The target is the omega subunit of DNA-directed RNA polymerase from Planctomycetota. Its binding site is a largely helical surface on which hydrophobic side chains lie among small polar and basic ones.

Target sequence: MLENLKSSDLIKKVGGRFKLSSLIQKRMKELMEGSRPLIDNPEGMTAMEIAVEEIKQDKIAIDWGEEEEETTEFKL

The starting design, a 74-residue minibinder: SKEKKKEILEKLKNLLKIAEKVEKEHGSEMIEELIDFIEDVHEFVEENDGEKPIEKLYELAYETVIEEIKKVLN

Predicted starting complex, target first:
Amino acid sequence: MLENLKSSDLIKKVGGRFKLSSLIQKRMKELMEGSRPLIDNPEGMTAMEIAVEEIKQDKIAIDWGEEEEETTEFKL
Amino acid sequence: SKEKKKEILEKLKNLLKIAEKVEKEHGSEMIEELIDFIEDVHEFVEENDGEKPIEKLYELAYETVIEEIKKVLN
Repeated sequence: MLENLKSSDLIKKVGGRFKLSSLIQKRMKELMEGSRPLIDNPEGMTAMEIAVEEIKQDKIAIDWGEEEEETTEFKL
Repeated sequence: SKEKKKEILEKLKNLLKIAEKVEKEHGSEMIEELIDFIEDVHEFVEENDGEKPIEKLYELAYETVIEEIKKVLN
């Protein structure tokens, strides 16, 4: 699981190491604030593992903006 | 564990200072984004008690920031 954080395939999917790291951090923050995981069977997974899996399954994206659509407007 | 969190926060502040210096010298949009990223990570670490999530996030952040700074400095 953590090996995927350093995988060139995942980095290429997101468009760069910095973009991947930033997306992961932002999603981890949302998960720790109470957002529901977008994958099946998140039991026993850390917030980072969940965020990585969500990226792999195309549940979240940088410009699609989980924060704008789900967290920013929905949380109020 | 308390000592680990404090150590991580201190390292993040040091990274932030370095990035801010580089931003002043170069004015790069990438470095501005790195500064925002470091601040977000620092806030996350301050707010969370889970050692595993903060340790793994710090490792990711440290490597990312160091690599980007190295590109600018070299």

The binder's second and third helices cover a strip running from target Phe18, past Ser21 and Gln25, to Met28, Met32 and Met48. Each step mutates the best design so far, called the reference. All structures are computed, and every verdict on binding comes from a prediction about the interface, not from a measurement.

## Step 1: Helices 2 and 3

E33D/D40K/F44L/E63A alters contacts across the site. Binder Glu33 rests on target Phe18, Asp40 grazes Gln25, Phe44 covers Met28, Lys29 and Met32, and Glu63 forms a salt bridge with Lys6. The variant is predicted to bind far worse. It cannot be placed reliably on the target, and no single mutation can be blamed.

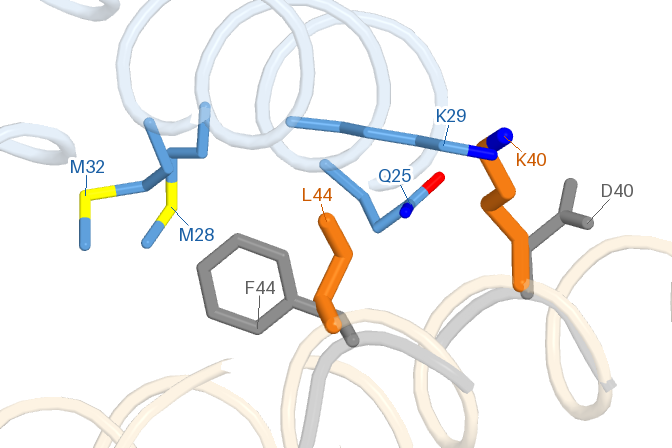
F44L and D40K, overlaid on the earlier pose near target Gln25, Met28, Lys29 and Met32, with old side chains gray, new ones orange and target residues blue. These views use one predicted model apiece and draw its polar contacts as dashes; the text follows the consensus of the predictions, so the two can differ.

## Step 2: The middle of helix 2

F37H/D40K replaces binder Phe37, which lies against target Phe18, Ser21, Ser22 and Gln25, and Asp40, at the edge of Gln25. The pair ranks lower. No dependable binding mode emerges to show why.

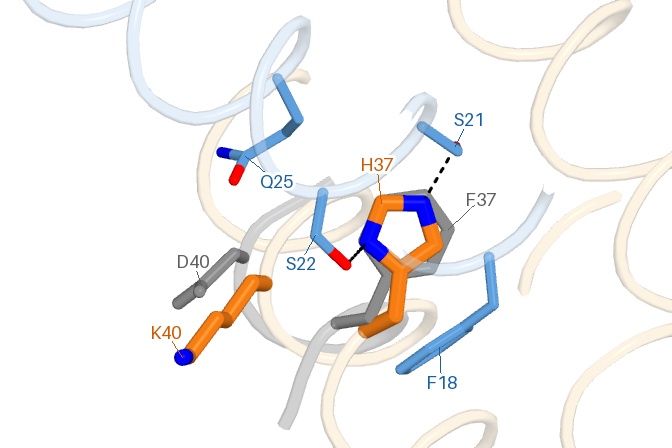
F37H and D40K beside target Phe18, Ser21, Ser22 and Gln25.

## Step 3: Two aliphatic residues

L34R/V41H changes binder Leu34, which contacts target Phe18, and Val41, which brushes Gln25. This is predicted to be strongly deleterious. The complex becomes uncertain, plausibly because charged or polar groups are costly to bury on this face of helix 2.

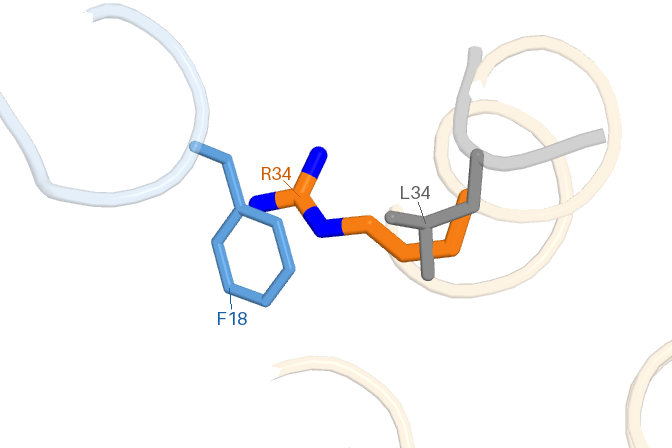
L34R beside target Phe18.

## Step 4: The loop and helix 3

N48M/T64Q affects the binder's loop residue Asn48, just within reach of target Met32, and Thr64, which touches Phe18 and hydrogen-bonds to Ser21. The variant comes out far behind in the prediction, without a clear placement. Glutamine may be too long for the threonine's space, although its effect is not isolated.

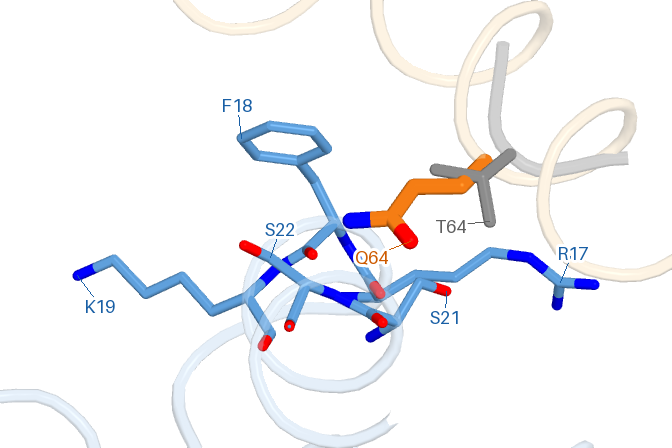
T64Q, overlaid on the earlier pose near target Arg17, Phe18, Ser21 and Ser22.

## Step 5: Two glutamates

E33R/E68Q replaces binder Glu33, which leans on target Phe18, and Glu68, which skims the same ring. The mutations are predicted to impair binding. The modelled arrangement is too doubtful to supply a reason.

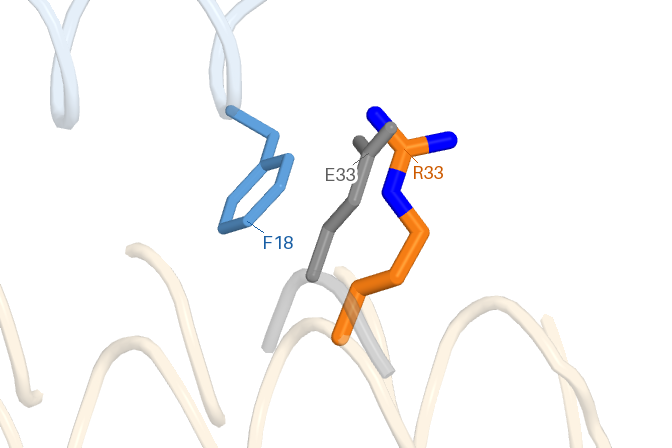
E33R beside target Phe18.

## Step 6: Helices 1 and 3

E20K/P53D changes binder Glu20, which has no lasting target contact, and Pro53, which lightly touches target Met28 from the start of helix 3. The variant is predicted to bind better and becomes the reference.

Asp53 sits against target Met28 and Thr46, hydrogen-bonding to Thr46 and the backbone of Ala47. A target helix begins here, and aspartate is well suited to cap the exposed backbone NH groups of a first turn. Since binder Lys20 stays off the interface, this is the likelier source of the gain.

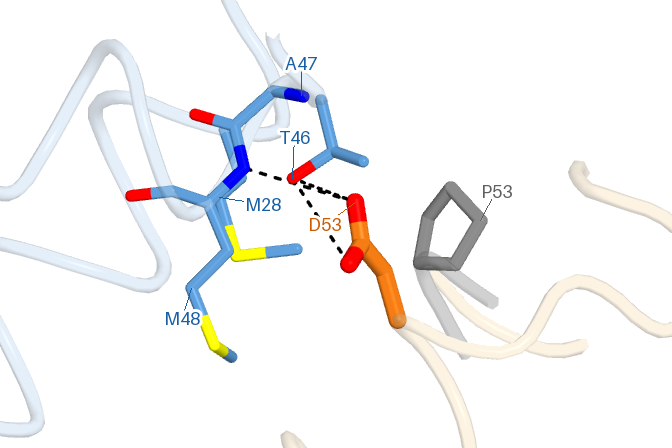
P53D beside target Met28, Thr46, Ala47 and Met48.

## Step 7: Hydrophobic exchanges

L34V/F37M alters binder Leu34, on target Phe18, and Phe37, which spans Phe18, Ser21 and Ser22. The result ranks lower. Both new residues reach Phe18, but Met37 misses the serines. Binder Met30 also loses Phe18, Leu60 loses Ile24, and Thr64 shifts its packing from Ser21 to Arg17. A flat ring at position 37 may fill this space better than a flexible chain.

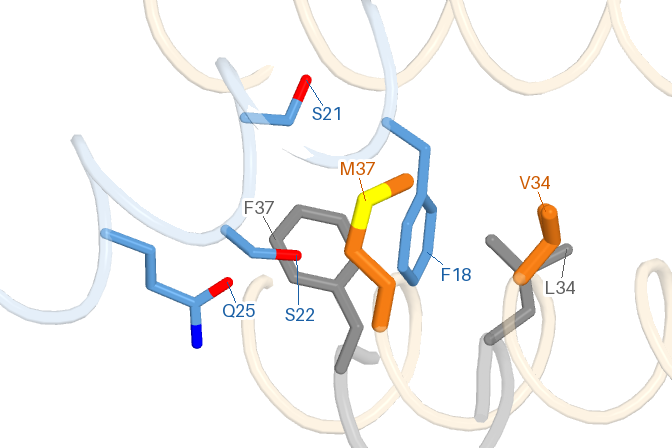
F37M and L34V beside target Phe18, Ser21, Ser22 and Gln25.

## Step 8: Around the target's phenylalanine

M30R/T64H replaces binder Met30 and Thr64, both against target Phe18, the latter also hydrogen-bonded to Ser21. Predicted binding is much worse, and no trustworthy pose remains. As in step 4, crowding at position 64 is a possible cause, though the arginine may contribute.

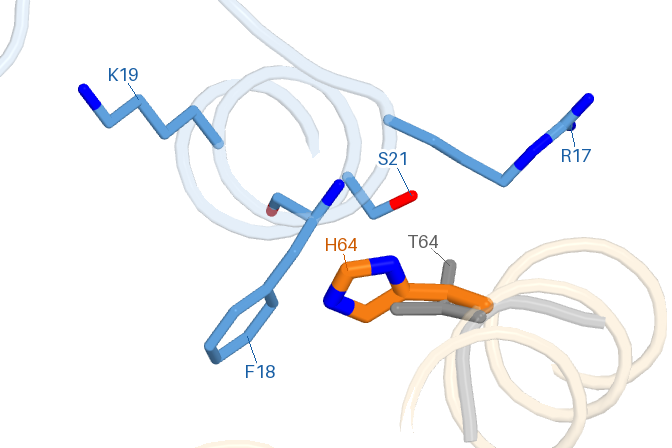
T64H, overlaid on the earlier pose near target Arg17, Phe18, Lys19 and Ser21.

## Step 9: Three acids and a threonine

E33V/D40I/E63N/T64I changes binder Glu33, on target Phe18, Asp40 and Glu63, which graze Gln25 and Arg17 respectively, and Thr64, on Phe18 and Ser21. The set is predicted to be highly deleterious, leaving the binding mode unresolved. Every larger residue tried at position 64 accompanies a steep fall, which suggests limited room, but none is tested alone.

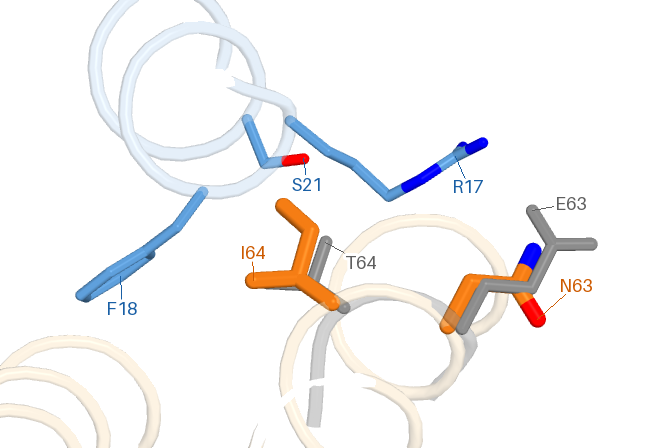
T64I and E63N, overlaid on the earlier pose near target Arg17, Phe18 and Ser21.

## Step 10: A methionine and a glutamate

M30A/E67R shortens binder Met30, which touches target Phe18, and reverses the charge of Glu67, the salt-bridge partner of target Arg17. The combination is predicted to be neutral, and the reference stays. Ala30 leaves the interface, while Arg67 lies against Arg17 despite their like charges. Both original contacts appear dispensable here.

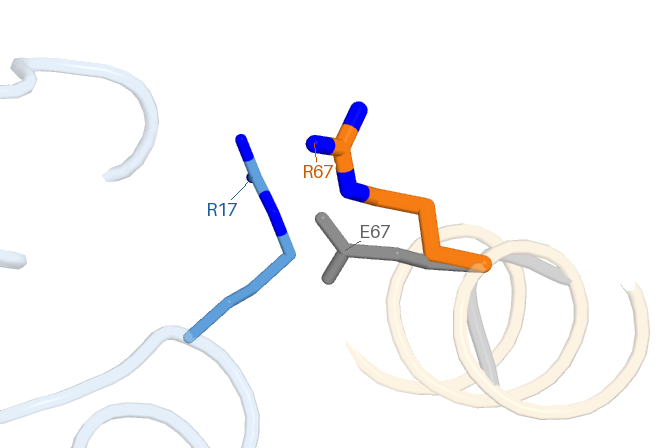
E67R beside target Arg17, with the old binder overlaid on the new pose.

## Step 11: The later turns of helix 2

D40K/F44L revisits binder Asp40, marginally in contact with target Gln25, and Phe44, over Met28, Lys29 and Met32. The pair is predicted to improve binding and is carried forward.

Lys40 now rests on target Gln25, and Leu44 meets Gln25, Met28 and Lys29. Binder Glu47 gains a salt bridge with Lys29. The smaller leucine may let the helix settle differently, although the two effects are not separated. Both mutations also appear in step 1, so that loss probably reflects their companions or the earlier background.

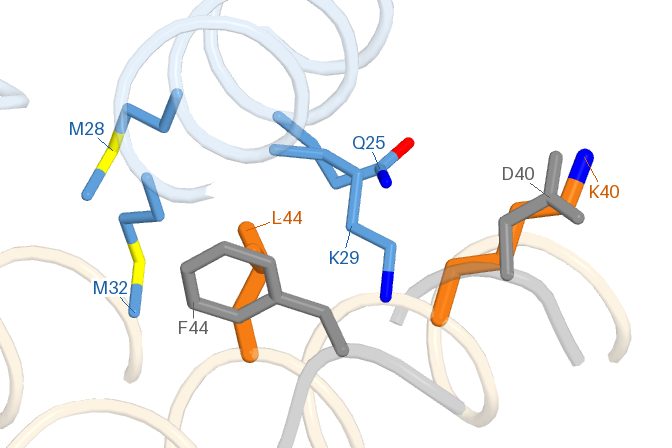
F44L and D40K beside target Gln25, Met28, Lys29 and Met32.

## Step 12: A leucine and three acids

L44V/D53T/E63D/E67A reaches both ends of the site. Binder Leu44 contacts target Gln25, Met28 and Lys29, Asp53 hydrogen-bonds to Thr46 and the backbone of Ala47 and Met48, and Glu63 and Glu67 both pair with Arg17. The variant ranks far lower and has no credible placement. Losing the aspartate cap is a plausible cause, perhaps compounded by shorter side chains elsewhere.

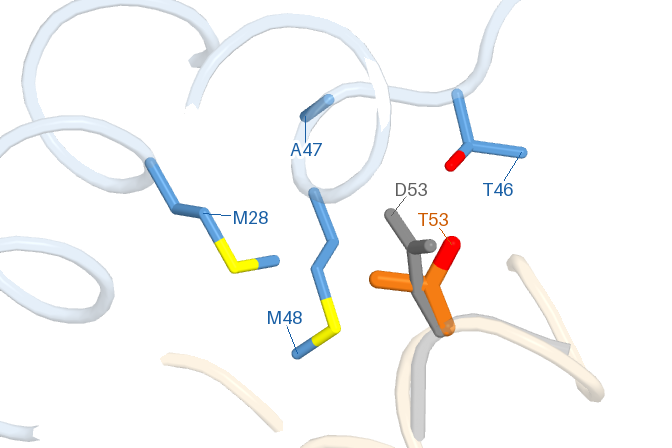
D53T, overlaid on the earlier pose near target Met28, Thr46, Ala47 and Met48.

## Step 13: A ring and a lysine

F37H/K56N replaces binder Phe37, against target Phe18, Ser21 and Ser22, and Lys56, against Leu2 and Met48. It comes out about level in the prediction and is not retained. His37 keeps the ring's contacts, adds target Gln25 and hydrogen-bonds to Ser21, while Asn56 touches Leu5 and Met48. Binder Thr64 gains Arg17 but loses its own bond to Ser21, and Leu60 loses Ile24, so the changes may cancel.

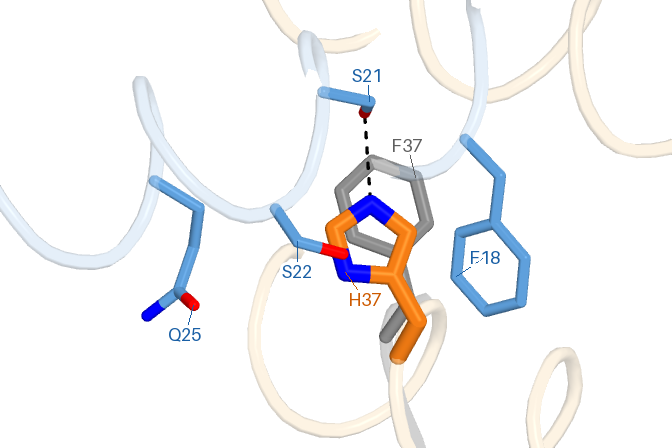
F37H beside target Phe18, Ser21, Ser22 and Gln25.

## Step 14: Two glutamates revisited

E33K/E68L changes binder Glu33 and Glu68, both now lying against target Phe18. Predicted binding is essentially unchanged, and the reference stands. Both replacements still touch the ring, though binder Leu34 no longer does. These positions probably offer Phe18 hydrocarbon surface, with no strict need for an acid.

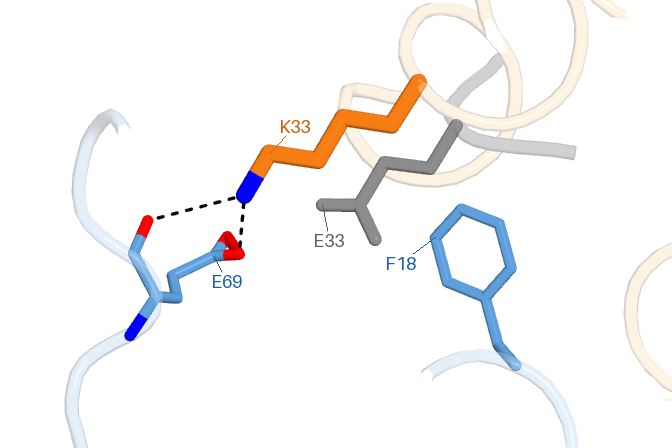
E33K with target Phe18 and Glu69.

## Step 15: Three helices and a loop

L16I/F37H/N48L/K56N repeats the mutations of step 13, at the residues facing target Ser21 and Met48. It also changes binder Leu16, which lacks a steady target contact, and Asn48, which rests on target Met32. The variant comes out ahead in the prediction and becomes the reference.

Binder Leu48 covers both target Met28 and Met32. His37 again takes over the Ser21 hydrogen bond from Thr64, and Asn56 touches target Met48, while binder Lys40 and Leu60 lose their packing with Gln25 and Ile24 respectively. Because F37H/K56N alone is predicted to be neutral, the gain seems to need the added pair, most plausibly the leucine, a good match for two nonpolar methionines.

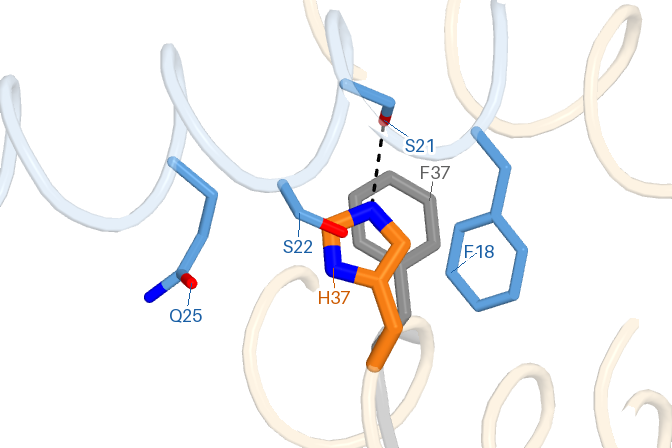
F37H among target Phe18, Ser21, Ser22 and Gln25.

## Step 16: Neighbours in helix 3

N56M/L57R replaces binder Asn56, on target Met48, and Leu57, on Met28. It is predicted to impair binding severely. With no reliable complex to inspect, the likeliest explanation is that arginine forces a charge into the methionine patch.

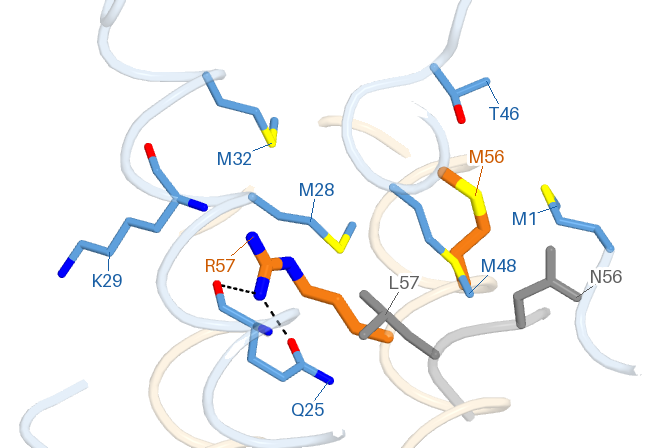
L57R and N56M near target Gln25, Met28, Met32, Thr46 and Met48.

## Step 17: A lysine and an alanine

K2M/A61V changes binder Lys2, off the interface in helix 1, and Ala61, which only grazes target Ser21. The pair is predicted to be beneficial and is kept. Met2 makes no steady contact and Val61 still only grazes Ser21, while binder Asn56 now reaches target Leu2. These contacts do little to explain the gain.

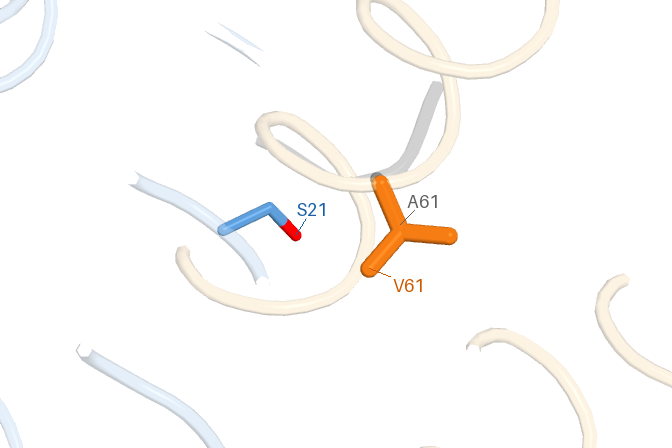
A61V beside target Ser21.

## The resulting design

The best design is that of step 17, predicted to bind far better than the start and modelled with a confident interface. It carries K2M/L16I/E20K/F37H/D40K/F44L/N48L/P53D/K56N/A61V.

Final sequence: SMEKKKEILEKLKNLIKIAKKVEKEHGSEMIEELIDHIEKVHELVEELDGEKDIENLYELVYETVIEEIKKVLN

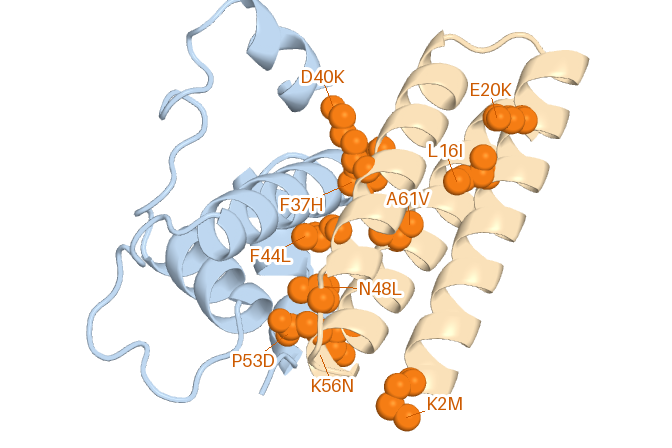
The final complex, with the target pale blue, the binder pale orange and side chains that differ from the start as orange spheres.

Around target Met28, Met32 and Met48, the predictions favor aliphatic side chains, supplied by binder Leu44, Leu48 and Leu57. Beside them, they favor an aspartate at position 53, hydrogen-bonded to target Thr46 and the backbone of the following helix.

Around target Phe18 and Ser21, they favor a ring at binder position 37, either histidine or phenylalanine in the later background, along with hydrophobic Leu34 and compact Thr64. One of positions 37 and 64 supplies a hydrogen bond to Ser21. Binder positions 30, 33, 67 and 68 tolerate some substitutions, even at the cost of a salt bridge to target Arg17.

The predictions disfavor variants with arginine at binder position 34 or 57, a larger residue at 64, methionine at 37 or threonine at 53. Each of these preferences is inferred from mutations made in combination.